# Nanobody design against PTS sugar transporter subunit IIB

Target, from Secundilactobacillus: MDIRLARIGSRLLPKQVASGWVKVTMPNRILIVSNRVVKDHLYQTLMLQSVPSGIEANVMTVKKMLAVYQDPRFDTFKPLLLTETAKDMAKLVKAALI

Starting nanobody: QVQLVESGGGLVQPGRSLRLSCAASGYRFRFTDIAWYRQAPGKQRELVASIDFFDDTDYADSVKGRFTISRDNGKNTVYLQMNSLKPEDTAVYYCNVLNRPYWGQGTQVTVSS

Backbone model:
């Protein structure tokens, strides 16, 4: 997959910043990688309200992101990749995603 | 405009099977997280089964081993195979993209002797 931007942020996807990055990076998907957020359905619902129209989003664990990266079904993904913490991003970098 | 249409419900005897279908227009199910929900009269809507974009599935304890969610991306359709139906499975069944407000009319399932 072609990662258009990788970002660390405790808020993950603030609405005003999301619109600016989508215009610049032209992703076809937003991937939200957080072991915490996958368990928090209310926060997922609120955060998805910040996703620009025409862009799909997926929320997943760090472990699932590593599996998705290795799977050719997702080679057409051009994502904006988000993590809450530098620790989670470091796990993805160590696995050679970035 | 996104529209989800549930079908395949009906009146059946306990122990029988039904297969529900969910067809989408204006939306592609491929690479999305999709779930089946149900709502019995006077109760809150509850999650029954889910299939994520990676095709991992999850089920409510009350249906585990009896119900199977599946996806056909070529037909843009999601299914719920419901085996060994019980009277407590009686409800209106809805499909939706997880955490999205694309609710359809649902399909009634009634399990009664």
């Amino acid at each position: 997959m072609d990662i258009r931007l990788a970002r660390i942020g405790s808020r993950l996807l603030p609405k005003q910043v999301a619109s600016g990055w989508v215009k610049v990076t032209m992703p076809n998907r937003i991937l939200i990688v957080s072991n915490r957020v996958v368990k928090d359905h209310l926060y997922q619902t609120l955060m998805l309200q910040s996703v620009p129209s025409g862009i799909e989003a997926n929320v997943m664990t760090v472990k699932k992101m590593l599996a998705v990266y290795q799977d050719p079904r997702f080679d057409t993904f051009k994502p904006l990749l988000l993590t809450e913490t530098a620790k989670d991003m470091a796990k993805l970098v160590k696995a050679a995603l970035i | 405009q996104v529209q989800l249409v549930e079908s395949g419900g009906g009146l059946v005897q306990p122990g029988r099977s039904l297969r529900l279908s969910c067809a989408a227009s204006g939306y592609r199910f491929r690479f999305t997280d999709i779930a089946w929900y149900r709502q019995a009269p006077g109760k809150q809507r509850e999650l029954v089964a889910s299939i994520d974009f990676f095709d991992d599935t999850d089920y409510a304890d009350s249906v585990k081993g009896r119900f199977t969610i599946s996806r056909d991306n070529g037909k843009n359709t999601v299914y719920l195979q419901m085996n060994s139906l019980k009277p407590e499975d009686t409800a209106v069944y809805y499909c939706n993209v997880l955490n999205r407000p694309y609710w359809g009319q649902g399909t009634q399932v009634t399990v009664s002797s």

Numbering is sequential along each chain, not by an antibody scheme. All binding effects and structures described here were computed, not measured in a laboratory.

The target site included a hydrophobic patch (M60, V68, F74, F77), charged residues (E56, K64, R73) and a helical stretch from H41 to L48. The starting binder covered the patch with F31 of CDR1 and F53 and F54 of CDR2. CDR2 aspartates paired with target K64 and R73, while binder Y27 and R100 met target E56.

## 1. D55Y+R100F

D55Y+R100F was a far poorer predicted binder than the start, the first incumbent. CDR2 D55 had formed a salt bridge with target R73, and CDR3 R100 another with target E56. Neutral aromatic rings could supply neither charge, which may explain why the variant had no reliable placement.

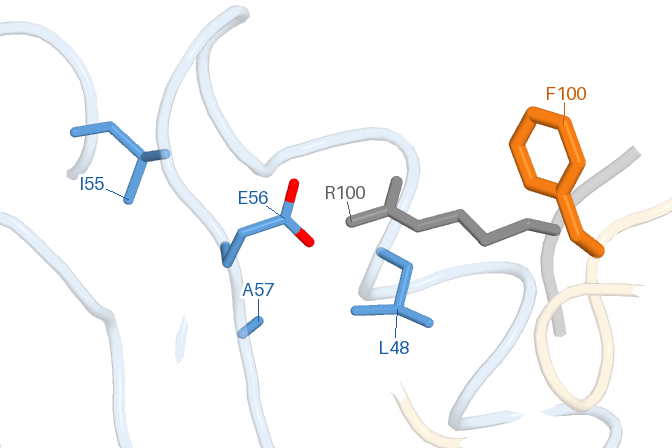
R100F overlaid on the earlier pose, with the old side chain gray, the new one orange, and target L48, I55, E56 and A57 blue. These views use one predicted model apiece and draw its polar contacts as dashes; the text goes by what most predictions agree on, which may be fewer bonds.

## 2. L98I+P101G

With L98I+P101G, predicted binding was improved, and this variant became the incumbent. Neither CDR3 residue had steadily touched the target. Now I98 lay against target H41, joined by framework Y37 and L47. G101 still made no steady contact, but its flexibility may have helped the loop settle; the two contributions could not be separated.

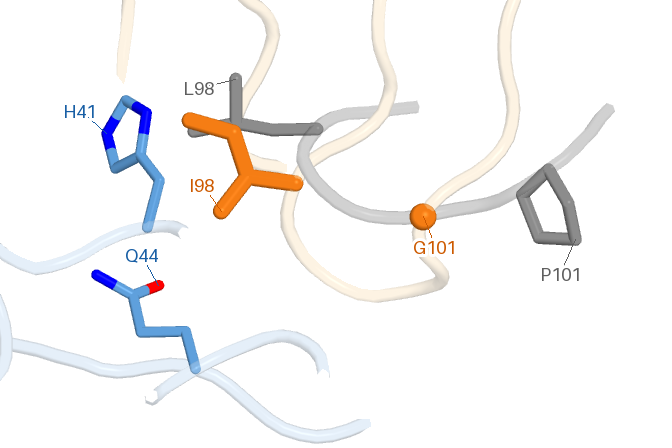
L98I+P101G with target H41 and Q44.

## 3. Y27R+D56Q

Y27R+D56Q was predicted to bind far more weakly, and its position was uncertain. CDR1 Y27 had touched and hydrogen-bonded to target E56, while CDR2 D56 had paired with target K64. Glutamine lacked the charge for that salt bridge, and arginine, though complementary to glutamate, apparently did not compensate.

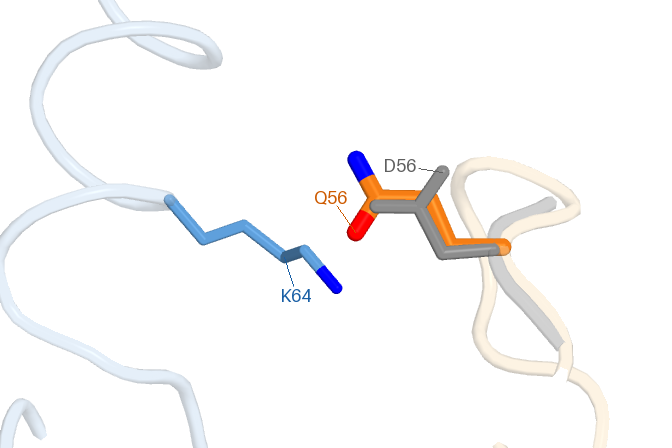
D56Q overlaid on the earlier pose, with target K64.

## 4. F53L+F54M

The predicted effect of F53L+F54M was positive, and both CDR2 replacements were kept. L53 retained target N58, M60, V68 and F74, exchanging K64 for F77. M54 kept target K64, A67, V68, D71 and F74 but left R73. These more pliable side chains may have seated the binder better, since its R100 also gained hydrogen bonds to the backbone of target V51 and P52.

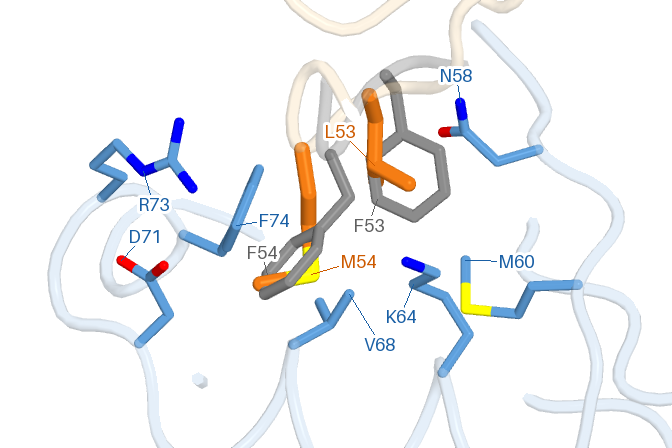
F53L+F54M with target N58, M60, K64, V68 and F74.

## 5. T32I+L53Y

T32I+L53Y sharply reduced predicted binding, leaving no dependable complex. CDR1 T32 had only grazed target N58, whereas binder L53 had nestled into the hydrophobic patch. Tyrosine's bulk and polar hydroxyl may have suited that patch badly, although T32I could also have contributed.

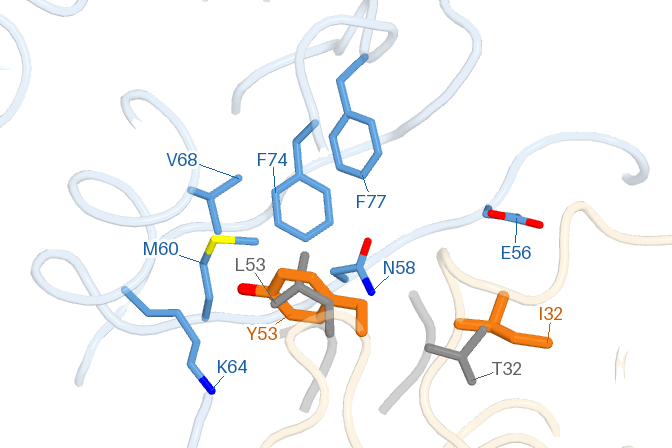
T32I+L53Y with target N58, M60, V68, F74 and F77.

## 6. F31G+R100K

F31G+R100K gave a much poorer predicted binder. G31 preserved backbone hydrogen bonds to target R29 and N58 but had no ring to cover F74 and F77. Binder R100 had bonded to the target backbone at V51, P52, S53 and I55 and paired with E56. Lysine kept only the I55 bond, suggesting that charge alone could not replace arginine's broad array of donors.

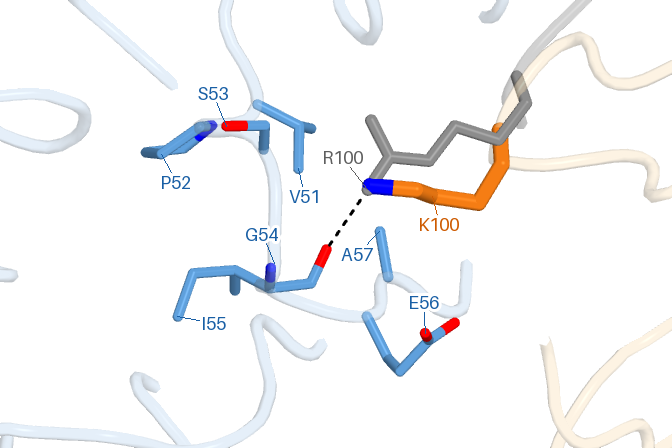
R100K with target V51 through A57.

## 7. F31D+G101K

For F31D+G101K, the predicted effect was strongly negative. D31 kept the old contacts, but placed a carboxylate against target F74 and F77, where shedding water was probably costly. CDR3 K101 reached target Q49, while binder Y37 and I98 lost target H41.

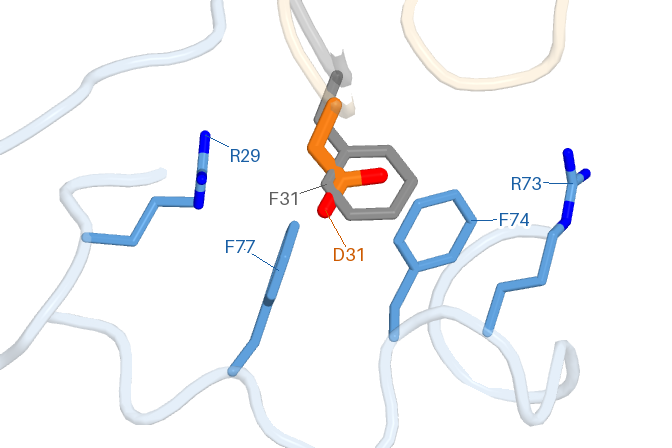
F31D with target R29, R73, F74 and F77.

## 8. A35P+L53F

Predicted binding was greatly reduced by A35P+L53F. The restored F53 traded target F77 for K64, and binder M54 lost target D71. Binder position 35 made no steady contact either way. These modest shifts hardly explained the drop; proline may have strained the backbone at the end of CDR1.

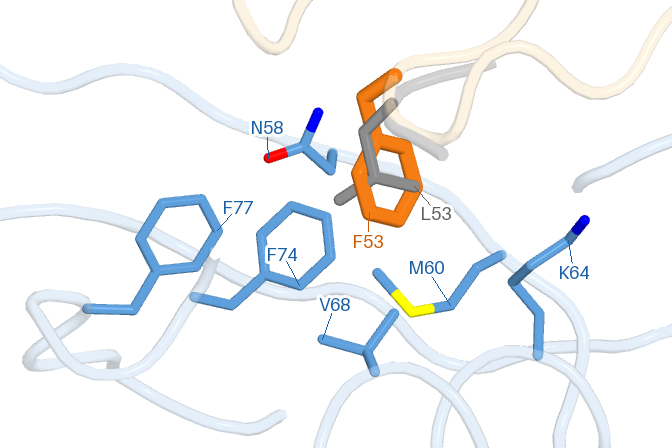
L53F with target M60, K64, V68, F74 and F77.

## 9. F31Y+R100I

F31Y+R100I was predicted to bind much more weakly. Y31 stayed against target F74 and F77, gaining a hydrogen bond to the R73 backbone but losing that to R29. I100 merely brushed target L48, and binder Y27 left target E56. Losing arginine's polar network was a plausible cause.

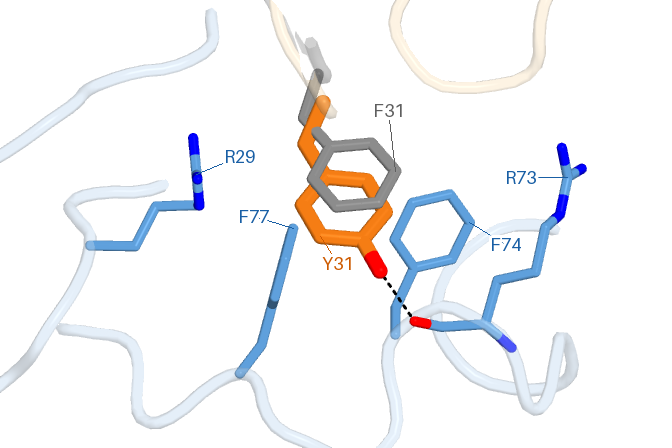
F31Y with target R29, R73, F74 and F77.

## 10. D52S+R100G

D52S+R100G had a large negative predicted effect. CDR2 S52 could not maintain the salt bridge to target K64, and G100 lost arginine's bonds to target E56 and the adjoining loop. Binder Y27 and Y37 also lost hydrogen bonds. Two separate charged anchors had gone together, so either might have driven the result.

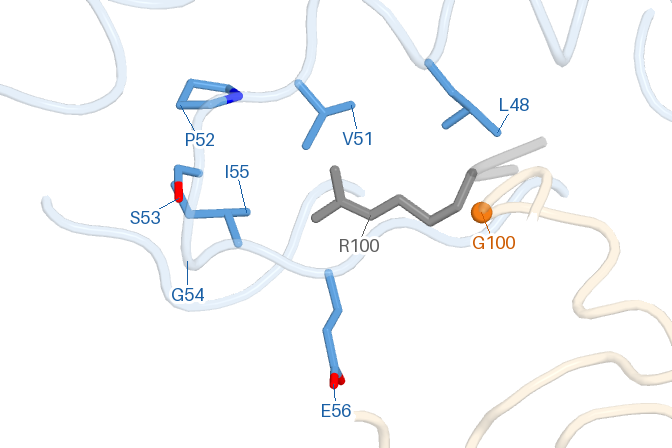
R100G with target L48 and V51 through E56.

## 11. F31G+M54F

With F31G+M54F, predicted binding was heavily reduced, and no trustworthy pose emerged. Binder F31 had covered target F74 and F77, with binder M54 also touching F74. Since earlier incumbents had accommodated F54, removing the ring at 31 seemed the likelier cause.

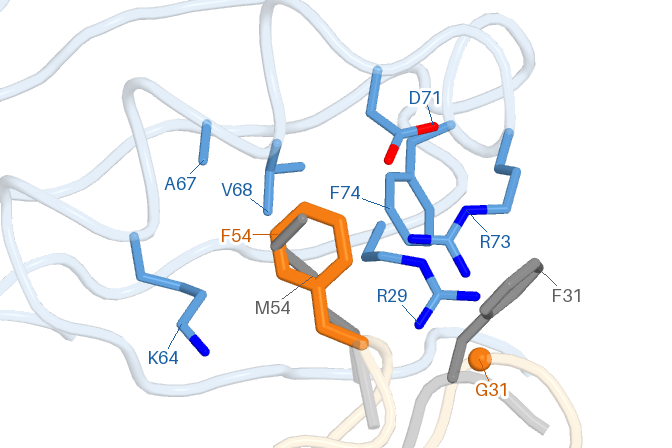
F31G+M54F with target K64, V68, F74 and F77.

## 12. D33N+D52S

A far poorer predicted binder resulted from D33N+D52S. CDR1 position 33 remained in marginal contact with target V59, while S52 again gave up the salt bridge to target K64. Framework contacts with target H41 also vanished. Gains elsewhere, including a salt bridge from binder D55 to target R73, apparently fell short of these losses.

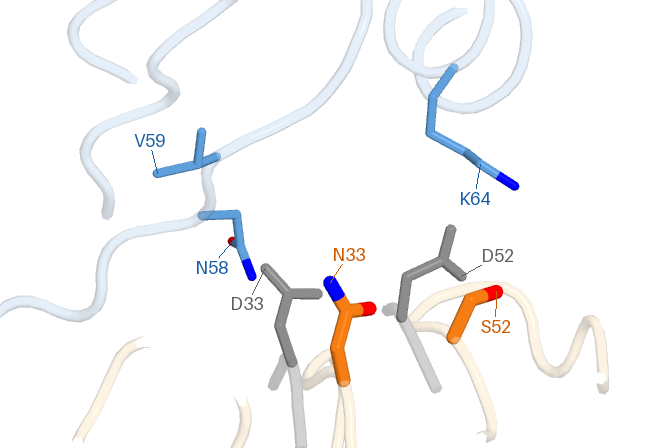
D33N+D52S with target N58, V59 and K64.

## 13. R100K+G101N

R100K+G101N was predicted to bind more weakly. Lysine again held only the backbone of target I55, and N101 found no steady partner. The decline was smaller than in variant 6, consistent with both binder R100 and the F31 ring contributing.

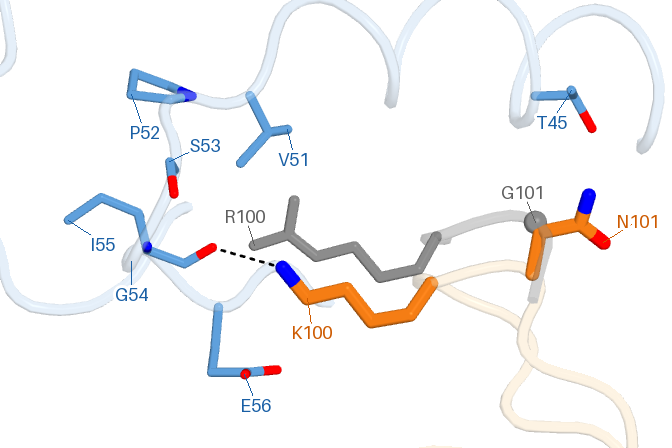
R100K+G101N with target T45 and V51 through E56.

## 14. D33N+A35V

The predicted effect of D33N+A35V was negative. Like aspartate, N33 only skimmed target N58 and V59, and V35 made no steady contact, so direct contacts explained little. The cost may have been indirect: binder L53 lost target F77, and binder I98 its backbone hydrogen bond to target T45.

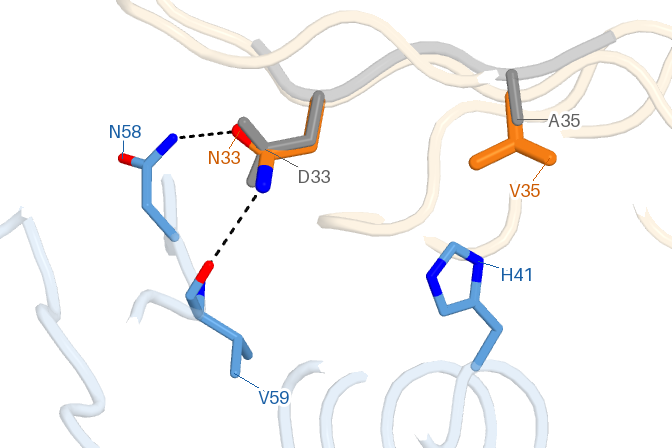
D33N+A35V with target H41, N58 and V59.

## 15. Y27S+L53A

Y27S+L53A left predicted binding much reduced and the binder's placement unresolved. Both replacements shortened interface side chains. Serine probably could not reach target E56 as tyrosine had, and alanine probably left a gap over the hydrophobic patch.

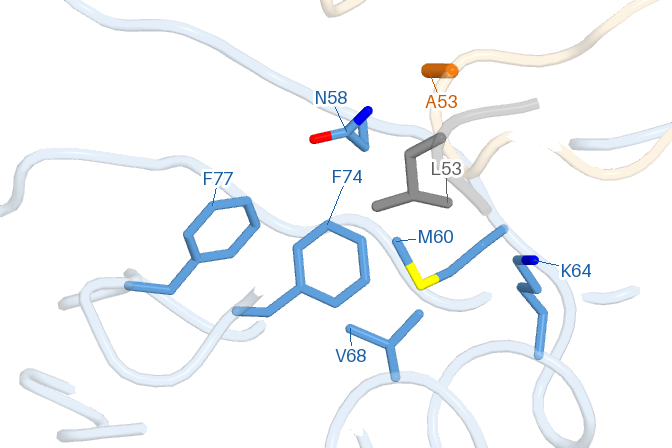
L53A with target N58, M60, V68, F74 and F77.

## 16. T32Q+N99H

T32Q+N99H was predicted to bind more tightly and succeeded variant 4 as incumbent. The longer Q32 reached target E56. CDR3 H99 kept asparagine's contact with target L48 and its bond to the A57 backbone, while its ring added packing against E56 and A57 and a hydrogen bond to E56. Binder D33 also gained a bond to the backbone of target V59. Together, the replacements probably enclosed target E56 more fully.

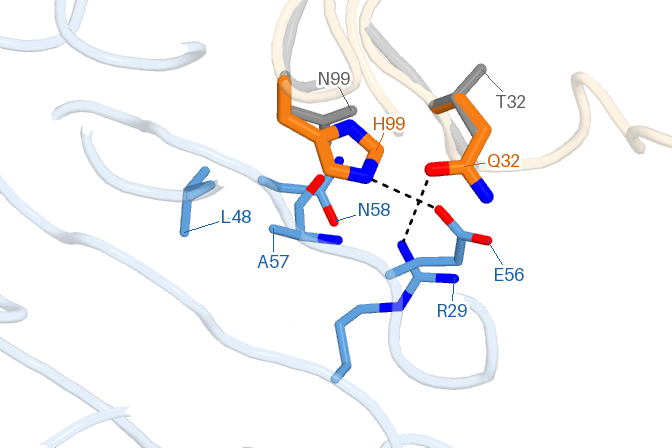
T32Q+N99H with target L48, E56, A57 and N58.

## 17. Q32Y+I98V

Q32Y+I98V was a far poorer predicted binder than the incumbent. Y32 hydrogen-bonded to target E56, but binder Y27 lost its hold there, perhaps through crowding. The shorter V98 scarcely reached target H41 and lost Q44 and the backbone bond to T45.

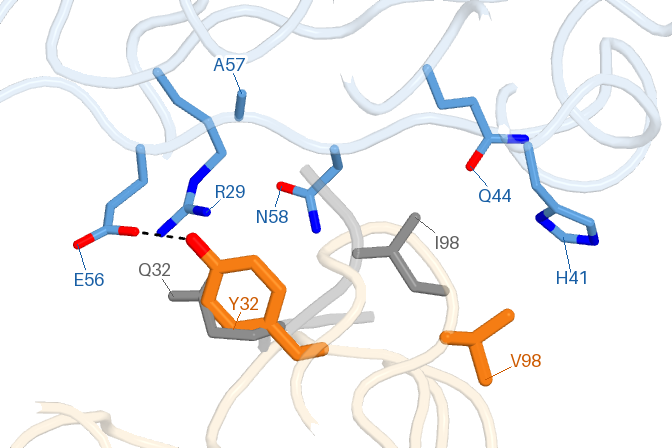
Q32Y+I98V with target H41, Q44, E56 and N58.

## The final design

Variant 16 was best overall and a far better predicted binder than the start. It carried T32Q+F53L+F54M+L98I+N99H+P101G, and its interface was modelled with confidence.

Final sequence: QVQLVESGGGLVQPGRSLRLSCAASGYRFRFQDIAWYRQAPGKQRELVASIDLMDDTDYADSVKGRFTISRDNGKNTVYLQMNSLKPEDTAVYYCNVIHRGYWGQGTQVTVSS

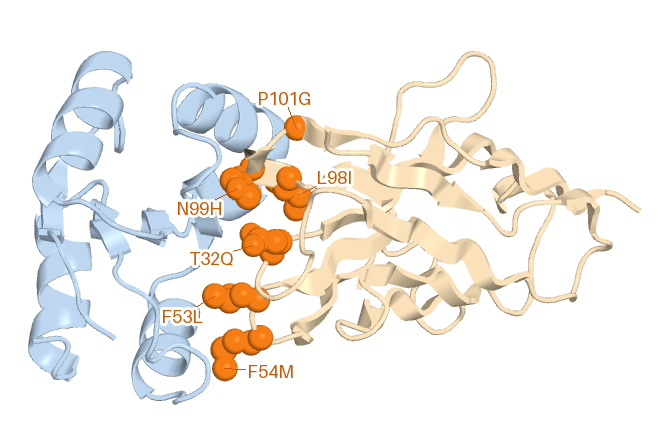
The final complex, with the target pale blue, the binder pale orange, and side chains differing from the start as orange spheres.

## What this target wants

The predictions favored hydrophobic binder residues F31, L53 and M54 over the patch around target F74, with acidic D52 and D56 paired to target K64. Around target E56 they favored binder Y27, Q32, H99 and R100, whose bonds to the neighboring loop backbone lysine could not match. Binder I98, Y37 and L47 engaged target H41, with glycine retained at binder position 101.

Because replacements came in pairs, individual preferences remained inferences. The predictions argued against glycine or aspartate at binder position 31, proline at 35, alanine or tyrosine at 53, neutralizing D52 or D56, and replacing Y27 or R100.